Mutating a minibinder against an S4 domain protein

A tyrosine stands out in one loop of the target, an RNA-binding S4 domain-containing protein from Hyphomicrobiales. Both helices of the starting design, an 80-residue minibinder, lean on this residue.

Target sequence: MAASARAKRPTPIRLSPSSPRSSNSLKTPSSASALRDPLDSQRVDKWLWHARVVRTRSAATALAAAGYVRVNGTRVAAGQAVRRGDVVTVALDRSVRVMAVQDFSERRGDSTRARGLYRAVRA

Starting design: SSSSSGYMTPITAKILADAKAKAEAENAELIEAAKGSEEAQEKAWEATSITVFKIFNESLEENGEEDDDDNFNDEEEKEG

Predicted complex (target, then binder):
């Protein structure tokens, strides 16, 4: 009885056949954007520029840093993040504008898109 | 100076400082009165801010406006 040279390297478990992950997308009724971490907040200076309140990003940053932008009644630095429901106050066009943050965009859009980022709050 | 201070350029910062100085001069009486009451402080802030915004925008136009558009993708996606 020869000791069988057990070739005990049993076949390595056959490599997981690249079983196709059937992308069963019917489980996610895409009510949300594809990414879980969309814009949930944004620097107030960038937001002002996207909302077309200020012409350039540099100008938005300068105004906020100099104390001409308030969030929820308090002056804020240009890098202060704002969230939906925050109230941004800034002087525009001979009057103070009060704007409730409604949305954010990944890029600056046209005027119609910019109007969608806020709701005017005046009374 | 060659500081890389985010969005604000040295020219924009100077234009804002000049606009602020002019606005404060134009609203000096309101600003002086503001030291006495919260209501006066609000009026001074409103009047000064409107004046700053007006002067600042006029100066930006004179210096060649460069309207940024979204061709600068913010690759700095810094969450956190």
């Amino acid at each position: 009885m020869a000791a069988s040279a057990r070739a005990k390297r049993p076949t390595p478990i056959r490599l997981s056949p690249s079983s196709p992950r059937s992308s069963n997308s019917l489980k996610t009724p895409s009510s949300a954007s594809a990414l879980r971490d969309p814009l949930d907040s944004q620097r107030v200076d960038k937001w002002l520029w996207h909302a077309r309140v200020v012409r350039t990003r540099s100008a938005a940053t300068a105004l906020a840093a100099a104390g001409y932008v308030r969030v929820n009644g308090t002056r804020v630095a240009a890098g202060q993040a704002v969230r939906r429901g925050d109230v941004v106050t800034v002087a525009l066009d001979r009057s103070v504008r009060v704007m409730a943050v409604q949305d954010f965009s990944e890029r600056r859009g046209d005027s119609t898109r910019a109007r969608g980022l806020y709701r005017a709050v005046r009374a | 100076s060659s500081s890389s201070s985010g969005y604000m350029t040295p020219i924009t910062a100077k234009i804002l400082a000049d606009a602020k100085a002019k606005a404060e001069a134009e609203n000096a009486e309101l600003i002086e009165a503001a030291k006495g009451s919260e209501e006066a402080q609000e009026k001074a802030w409103e009047a000064t801010s409107i004046t700053v915004f007006k002067i600042f925008n006029e100066s930006l136009e004179e210096n060649g406006e460069e309207d940024d558009d979204d061709n600068f993708n913010d690759e700095e996606e810094k969450e956190g």

Every structure described here, and every gain, loss or lack of change in binding, is a computational estimate and has not been measured. Target residues are always identified as such, and all others belong to the binder. Each design adds mutations to the running best, initially the starting design, and is compared with it.

1. Would F56L+F72W+G80D disrupt binding to the target? No, it is predicted to enhance binding greatly. In the binder's long tail, F72 only grazes target R57, whereas W72 lies against target D45, K46, W49 and R57. The larger indole plausibly suits this patch of aromatic surface and long charged side chains. In the second helix, L56 keeps target A59 and trades target L63 for A62, while position 80 makes no lasting contact. The whole pose also shifts, so no single mutation can take the credit. This design becomes the running best.

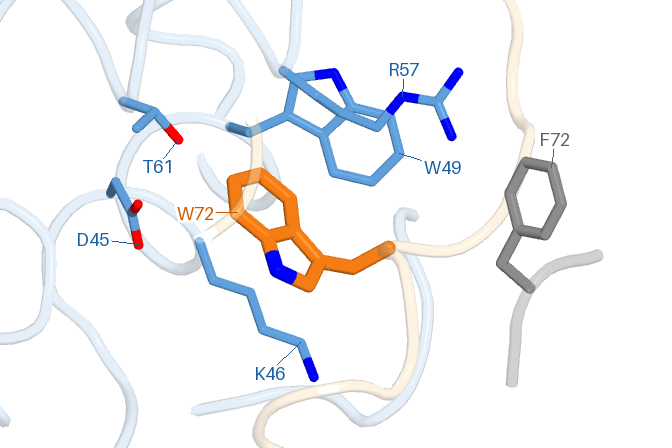
F72W beside target D45, K46, W49, R57 and T61, with the old binder laid onto the new pose; in the close-ups the old side chain is gray, the new one orange and the target's residues blue. In every panel, a dashed line is a polar contact in that particular model; the text counts only contacts that most of the models share.

2. Does E46V confer improved recognition of the target? No, predicted recognition is essentially unaffected. Glutamate and valine at this second-helix position both rest against A91 and V96 in the target's strands. Those neighbors are nonpolar, which suggests that the glutamate's charge adds little here. The mutation is not kept.

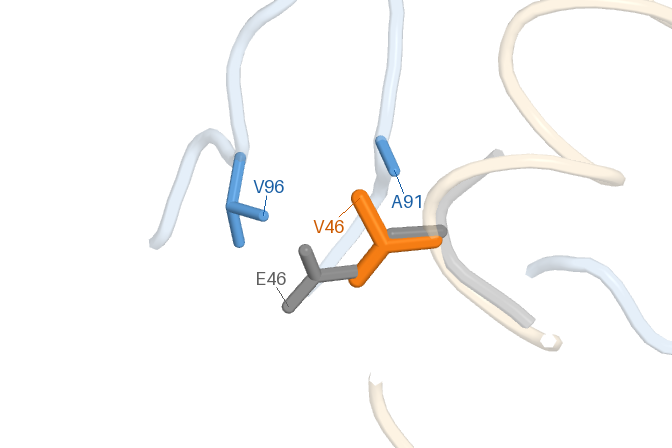
E46V next to target A91 and V96.

3. What does K20E do to binding? It impairs binding in the model. K20, in the first helix, touches target A66, while E20 instead meets the loop tyrosine, target Y68, and hydrogen-bonds to it. Meanwhile S49 loses its hydrogen bond to the backbone of target A91, and L56 moves from target A62 to L63. The new bond may not repay these disturbances, and K20 stays.

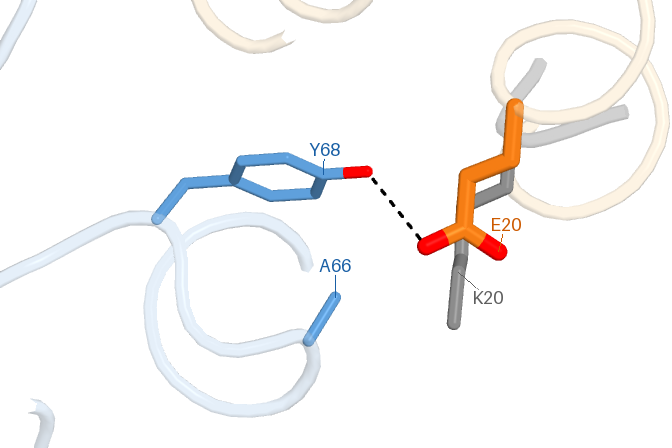
K20E with target A66 and Y68.

4. In which direction, if any, does E46D+E66Q+E77A move binding? Downward: predicted binding deteriorates. D46 still touches target A91 and V96, tail position 66 only skims the target before and after, and position 77 stays clear. Elsewhere, L60 loses target S58 while Y7 and T12 gain it. These contacts offer no clear explanation, and the design is dropped.

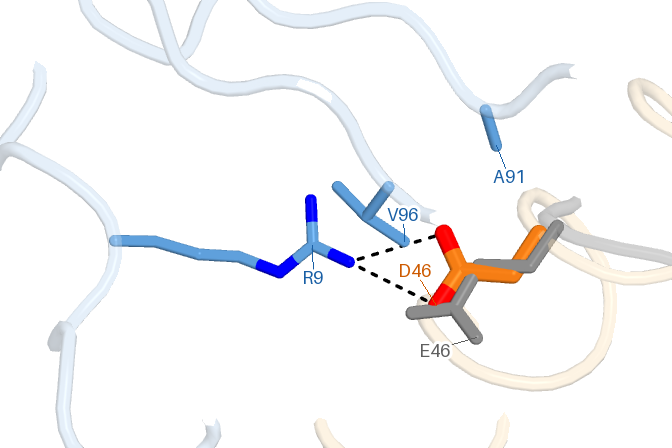
E46D with target R9, A91 and V96.

5. Which is expected to bind more strongly, K78P or the running best? Neither; they look equivalent. Position 78, near the tail's tip, has no stable target contact as lysine or as proline, which probably explains why a lost charge and a stiffer backbone matter so little. The running best is unchanged.

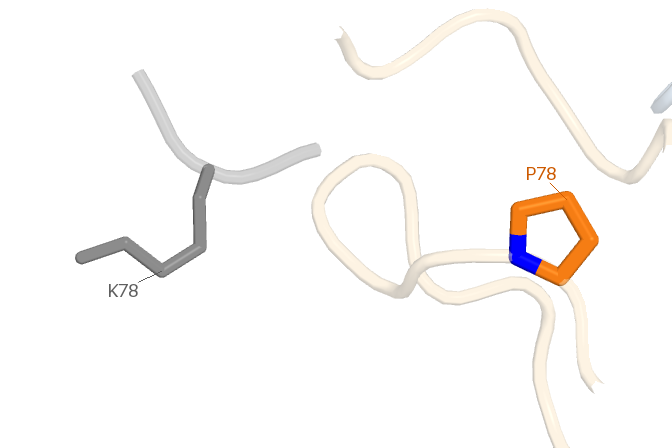
K78P, with the old binder laid onto the new pose and no target residue near enough to draw.

6. Does F53Y render the binder less effective at binding the target? No, it is predicted to be more effective. F53, in the second helix, sits against target L63 and L92. Tyrosine preserves that hydrophobic contact, extends it to target V54 and D93, and hydrogen-bonds to the backbone of target R55. In the tail, N71 also gains a hydrogen bond to target R107. The added hydroxyl is the only mutation, and it appears to suit a nonpolar pocket with a backbone partner at its edge. Y53 is carried forward.

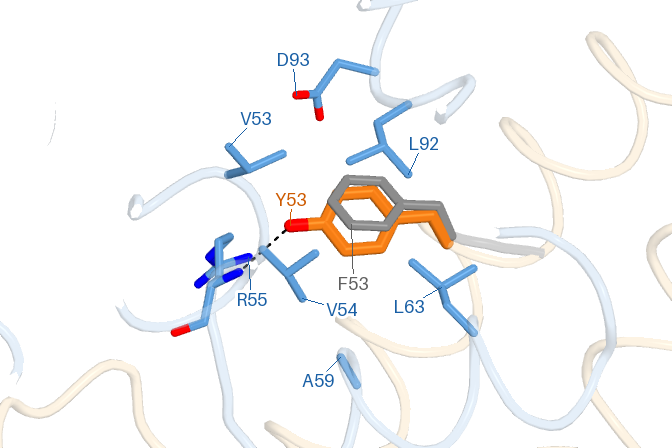
F53Y among target V53, V54, R55, A59, L63, L92 and D93.

7. Would T48W+E65Q+D68Q disrupt binding? Yes, the predicted disruption is severe. W48, in the second helix, keeps threonine's contact with target Y68 and adds a hydrogen bond, but the tail lets go. E65 lies along target T56 and S58 and hydrogen-bonds to the serine's side chain and backbone, whereas Q65 merely brushes S58. Q68 gives up a salt bridge to target R57 and a backbone hydrogen bond to target R108, and D69 loses its own salt bridges. Removing negative charge beside so many arginines is a likely cause, though the bulky tryptophan may contribute. None of these mutations is kept.

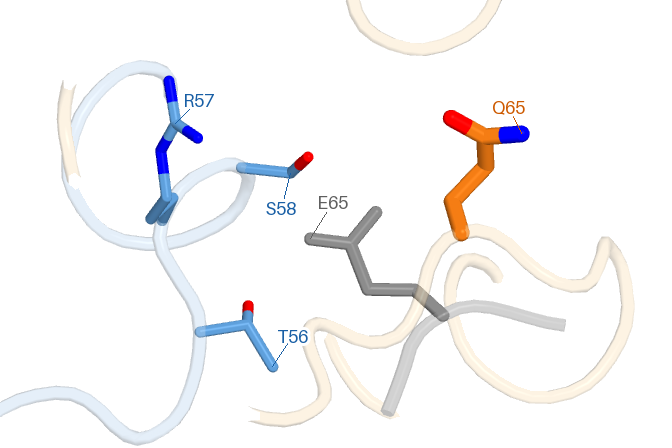
E65Q near target T56, R57 and S58.

8. Does S4T+E46P+E65S improve recognition of the target? No, modelled recognition worsens sharply. T4 loses a faint contact with target R43. P46 retains target V96 but not A91, and W45 loses its hydrogen bond to the backbone of target G67, as might happen if proline distorts the helix. S65 seems too short to reproduce the glutamate's hydrogen bonds to target S58. The blame cannot be divided, and the running best stands.

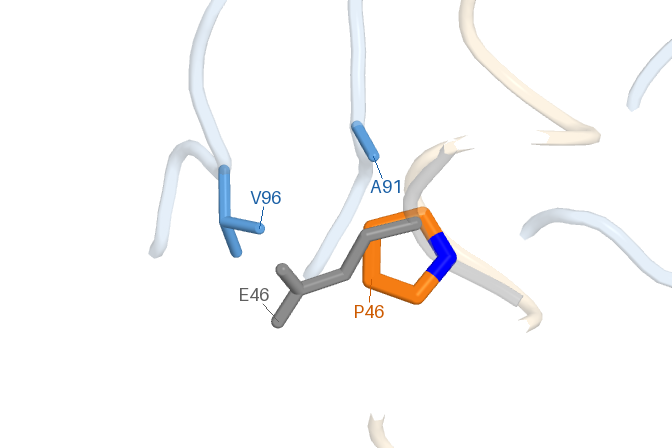
E46P beside target A91 and V96.

9. What does E65P do to binding? It is predicted to impair it. Proline makes only glancing contact with target S58 and has no carboxylate to accept hydrogen bonds. Nearby, D67 loses its hold on target R55 and R108, and D68 its salt bridge to target R57. This lone mutation suggests that E65 helps position the acidic stretch after it, although proline's rigidity could also matter. E65 stays.

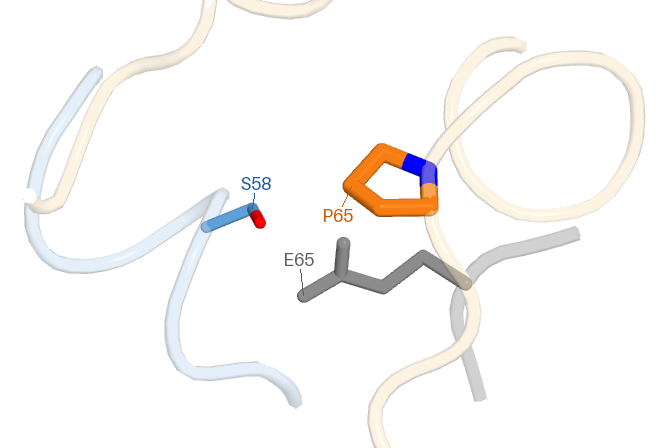
E65P near target S58, with the old binder laid onto the new pose.

10. Which way, if at all, does S4V+T48F+N71K shift binding? Steeply downward, according to the prediction. V4 is out of contact, and F48 touches target Y68 just as threonine does. N71 hydrogen-bonds to target R107 and, through its backbone, to target R57, but K71 makes neither bond. A positive side chain between arginines may be repelled, which would fit the contacts also lost by E65, D67 and D68, but this design does not isolate it. It is set aside.

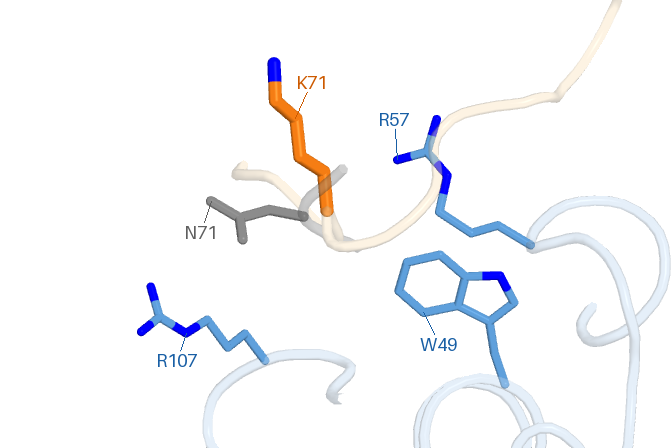
N71K with target W49, R57 and R107.

11. How does I11A+E46V+Y53L rank against the running best? The running best is predicted to bind far more strongly, and it stays. Position 11, in the first helix, is off the interface, and V46 again touches target A91 and V96. L53 keeps target L63 and L92 but loses V54, D93 and the bond to the R55 backbone. Since E46V alone is neutral in design 2, suspicion falls on the missing tyrosine, although I11A could affect the binder's own fold.

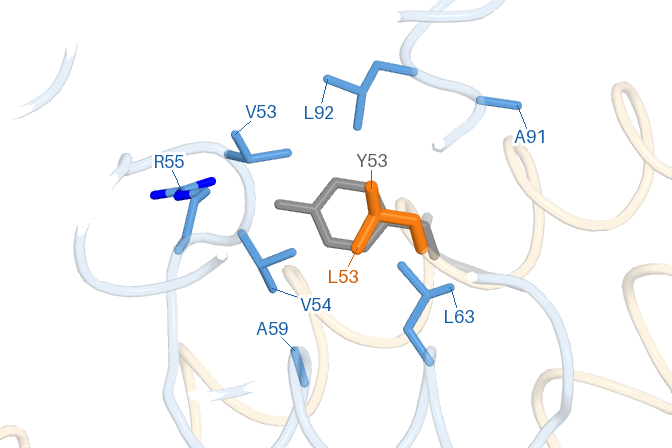
Y53L among target V53, V54, R55, A59, L63, A91 and L92.

12. Does D67E+E79P+D80Q make the binder less effective? No, the model finds it more effective. D67 touches target R55 and forms a salt bridge with target R108. E67, one methylene longer, pairs with target R52, R55 and R108 together. Positions 79 and 80 remain free of the target, so better reach into the arginine cluster is the likeliest explanation, though it is not tested alone. All three mutations enter the running best.

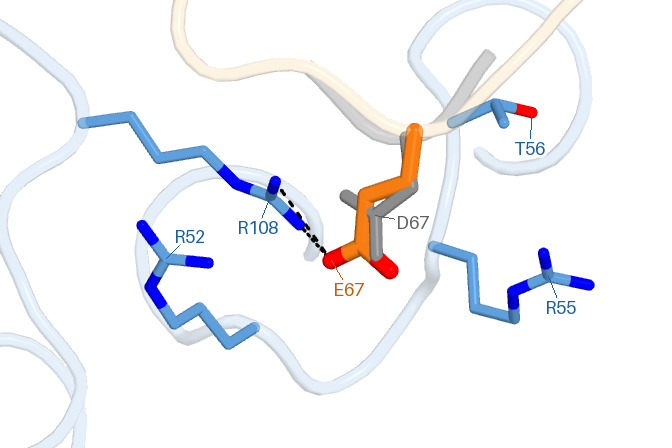
D67E with target R52, R55, T56 and R108.

13. Would W45D+S49F+D68E disrupt binding? Yes, predicted binding suffers badly, and the model cannot place the binder reliably. In the running best, W45 lies across target Y68, R70 and V90 and hydrogen-bonds to the target's G67 backbone, while little S49 fits against target Y68 and A91. Aspartate would remove a broad ring, phenylalanine could crowd a tight spot, and E68 might misplace the charge facing target R57. Without a trustworthy pose these remain guesses. The design is discarded.

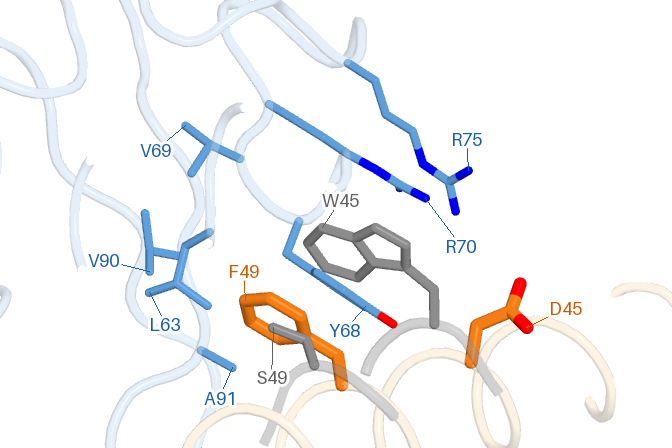
W45D and S49F with target L63, Y68, V69, R70, R75, V90 and A91.

14. Does S49L+D68Y+W72Y confer better recognition? No, computed recognition is much worse, again with no dependable pose. Leucine replaces the serine that hydrogen-bonds to the backbone of target A91, Y68 in the binder lacks the charge to pair with target R57, and Y72 offers a smaller ring to the patch around target W49. Like design 13, this one enlarges position 49 and alters position 68, so their effects cannot be separated. Nothing is carried forward.

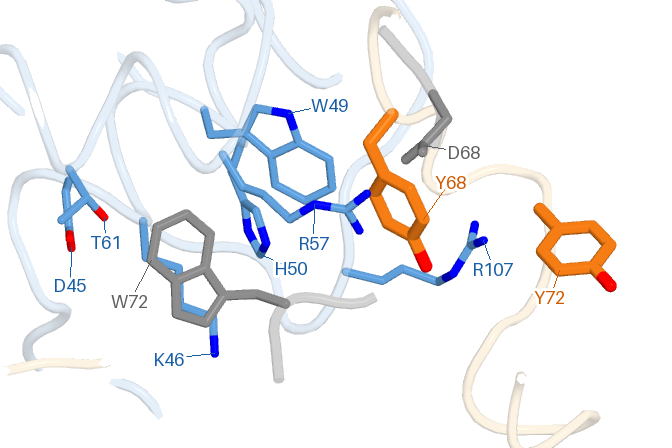
W72Y and D68Y near target D45, K46, W49, H50, R57 and R107, with the variant laid onto the earlier design's pose.

15. What does I50Q+V52A+Y53G do to binding? It impairs predicted binding heavily. All three positions lie in the second helix. Q50 still touches target A91 and R94 but loses L92 and the backbone-to-backbone hydrogen bond with A91. A52 keeps contact with target Y68. G53 has no side chain to lay against target V54 and L63 and hardly reaches L92. Lost nonpolar surface and a more flexible helix probably both count, and the running best holds.

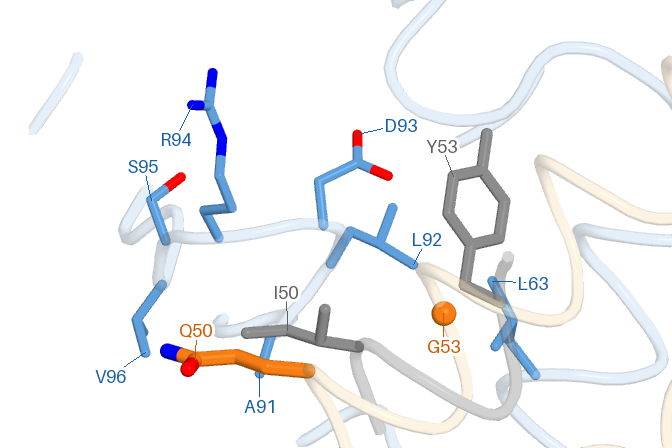
I50Q and Y53G with target L63, A91, L92, D93, R94, S95 and V96.

16. In which direction, if any, does Y7E+W72D+E77K take binding? Far downward, in the model. Y7, in the N-terminal loop, rests on target R57 and S58 and makes a backbone hydrogen bond to target T61; E7 exchanges all this for a salt bridge to target R43. D72 loses the tryptophan's entire patch, and position 77 stays out of contact. Even on a basic surface, acids apparently cannot stand in for these rings, though their separate costs are unknown. The design is not kept.

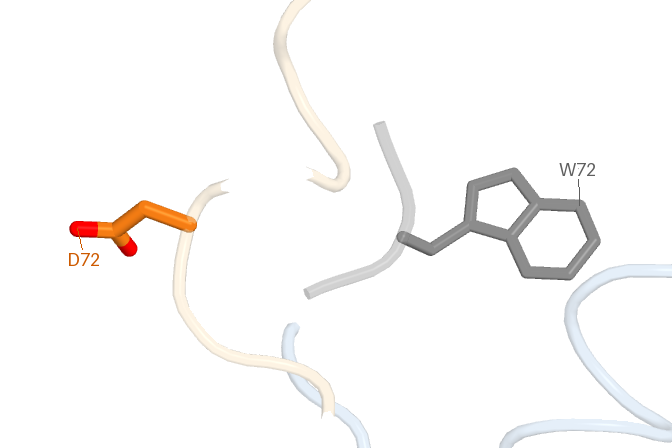
W72D, with the old binder laid onto the new pose and no target residue within drawing range.

17. Which is expected to bind more strongly, L16S+W45L+Y53F or the running best? The running best, by a wide margin, so it remains. In the first helix, L16 covers target A62 and A66, while S16 reaches only A62, albeit with a hydrogen bond to its backbone. L45 retains target Y68 but loses R70, V90 and the bond to G67. F53 keeps its nonpolar neighbors but cannot bond to the backbone of target R55. That fits design 6, though the smaller side chains at 16 and 45 may well share the blame.

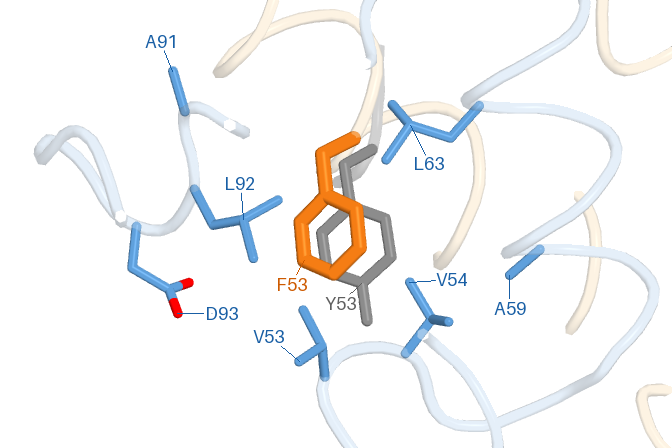
Y53F among target V53, V54, A59, L63, A91, L92 and D93.

18. Does G6L+L16I+E46R render the binder less effective? Yes, it is predicted to be less effective. Position 6, in the N-terminal loop, stays marginal, I16 still meets target A62 and A66, and R46 still meets target A91 and V96. The losses lie next door: Y7 leaves target S58, M8 leaves target A62, and W45 loses its bond to target G67. The mutations may displace their neighbors, but the contacts do not identify which is responsible. The design is dropped.

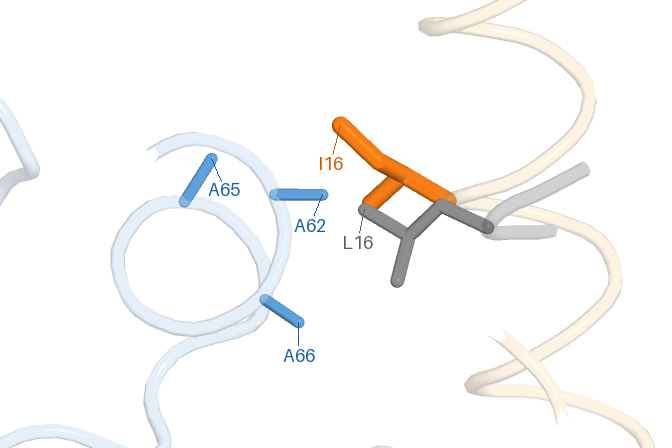
L16I beside target A62, A65 and A66.

The best design overall is design 12, predicted to bind far better than the start and with a confidently modelled interface. It differs from the start by F53Y+F56L+D67E+F72W+E79P+G80Q.

Final sequence: SSSSSGYMTPITAKILADAKAKAEAENAELIEAAKGSEEAQEKAWEATSITVYKILNESLEENGEEEDDDNWNDEEEKPQ

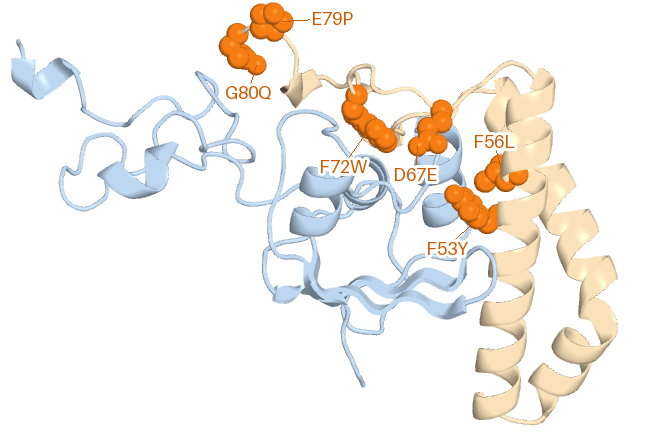
The whole final complex, with the target pale blue, the binder pale orange and the side chains that differ from the start as orange spheres.

Against this target, the predictions favor a largely nonpolar face on the second helix. It has a tryptophan at 45 across target Y68 and R70, a small serine at 49 and isoleucine at 50 beside target A91, and a tyrosine at 53 that both covers target L63 and L92 and bonds to the target's R55 backbone. L16 and L56 cover the alanines of the adjoining target helix, and Y7 rests on target R57 and S58. Of these choices, only Y53 is supported by a single mutation.

In the tail, the predictions favor glutamate at 65 for target S58, and glutamate at 67 with aspartates at 68 and 69 for target R52, R55, R57 and R108. A neutral N71 and a broad W72, lying against target W49, complete the interface. Position 46 tolerates valine and position 78 proline. The predictions argue against glutamate at 20 and proline at 65 and, less certainly because the mutations come in groups, against bulk at 48 or 49, lysine at 71, loss of the acids at 65 and 68, and smaller replacements for the aromatic rings at 7, 45, 53 and 72.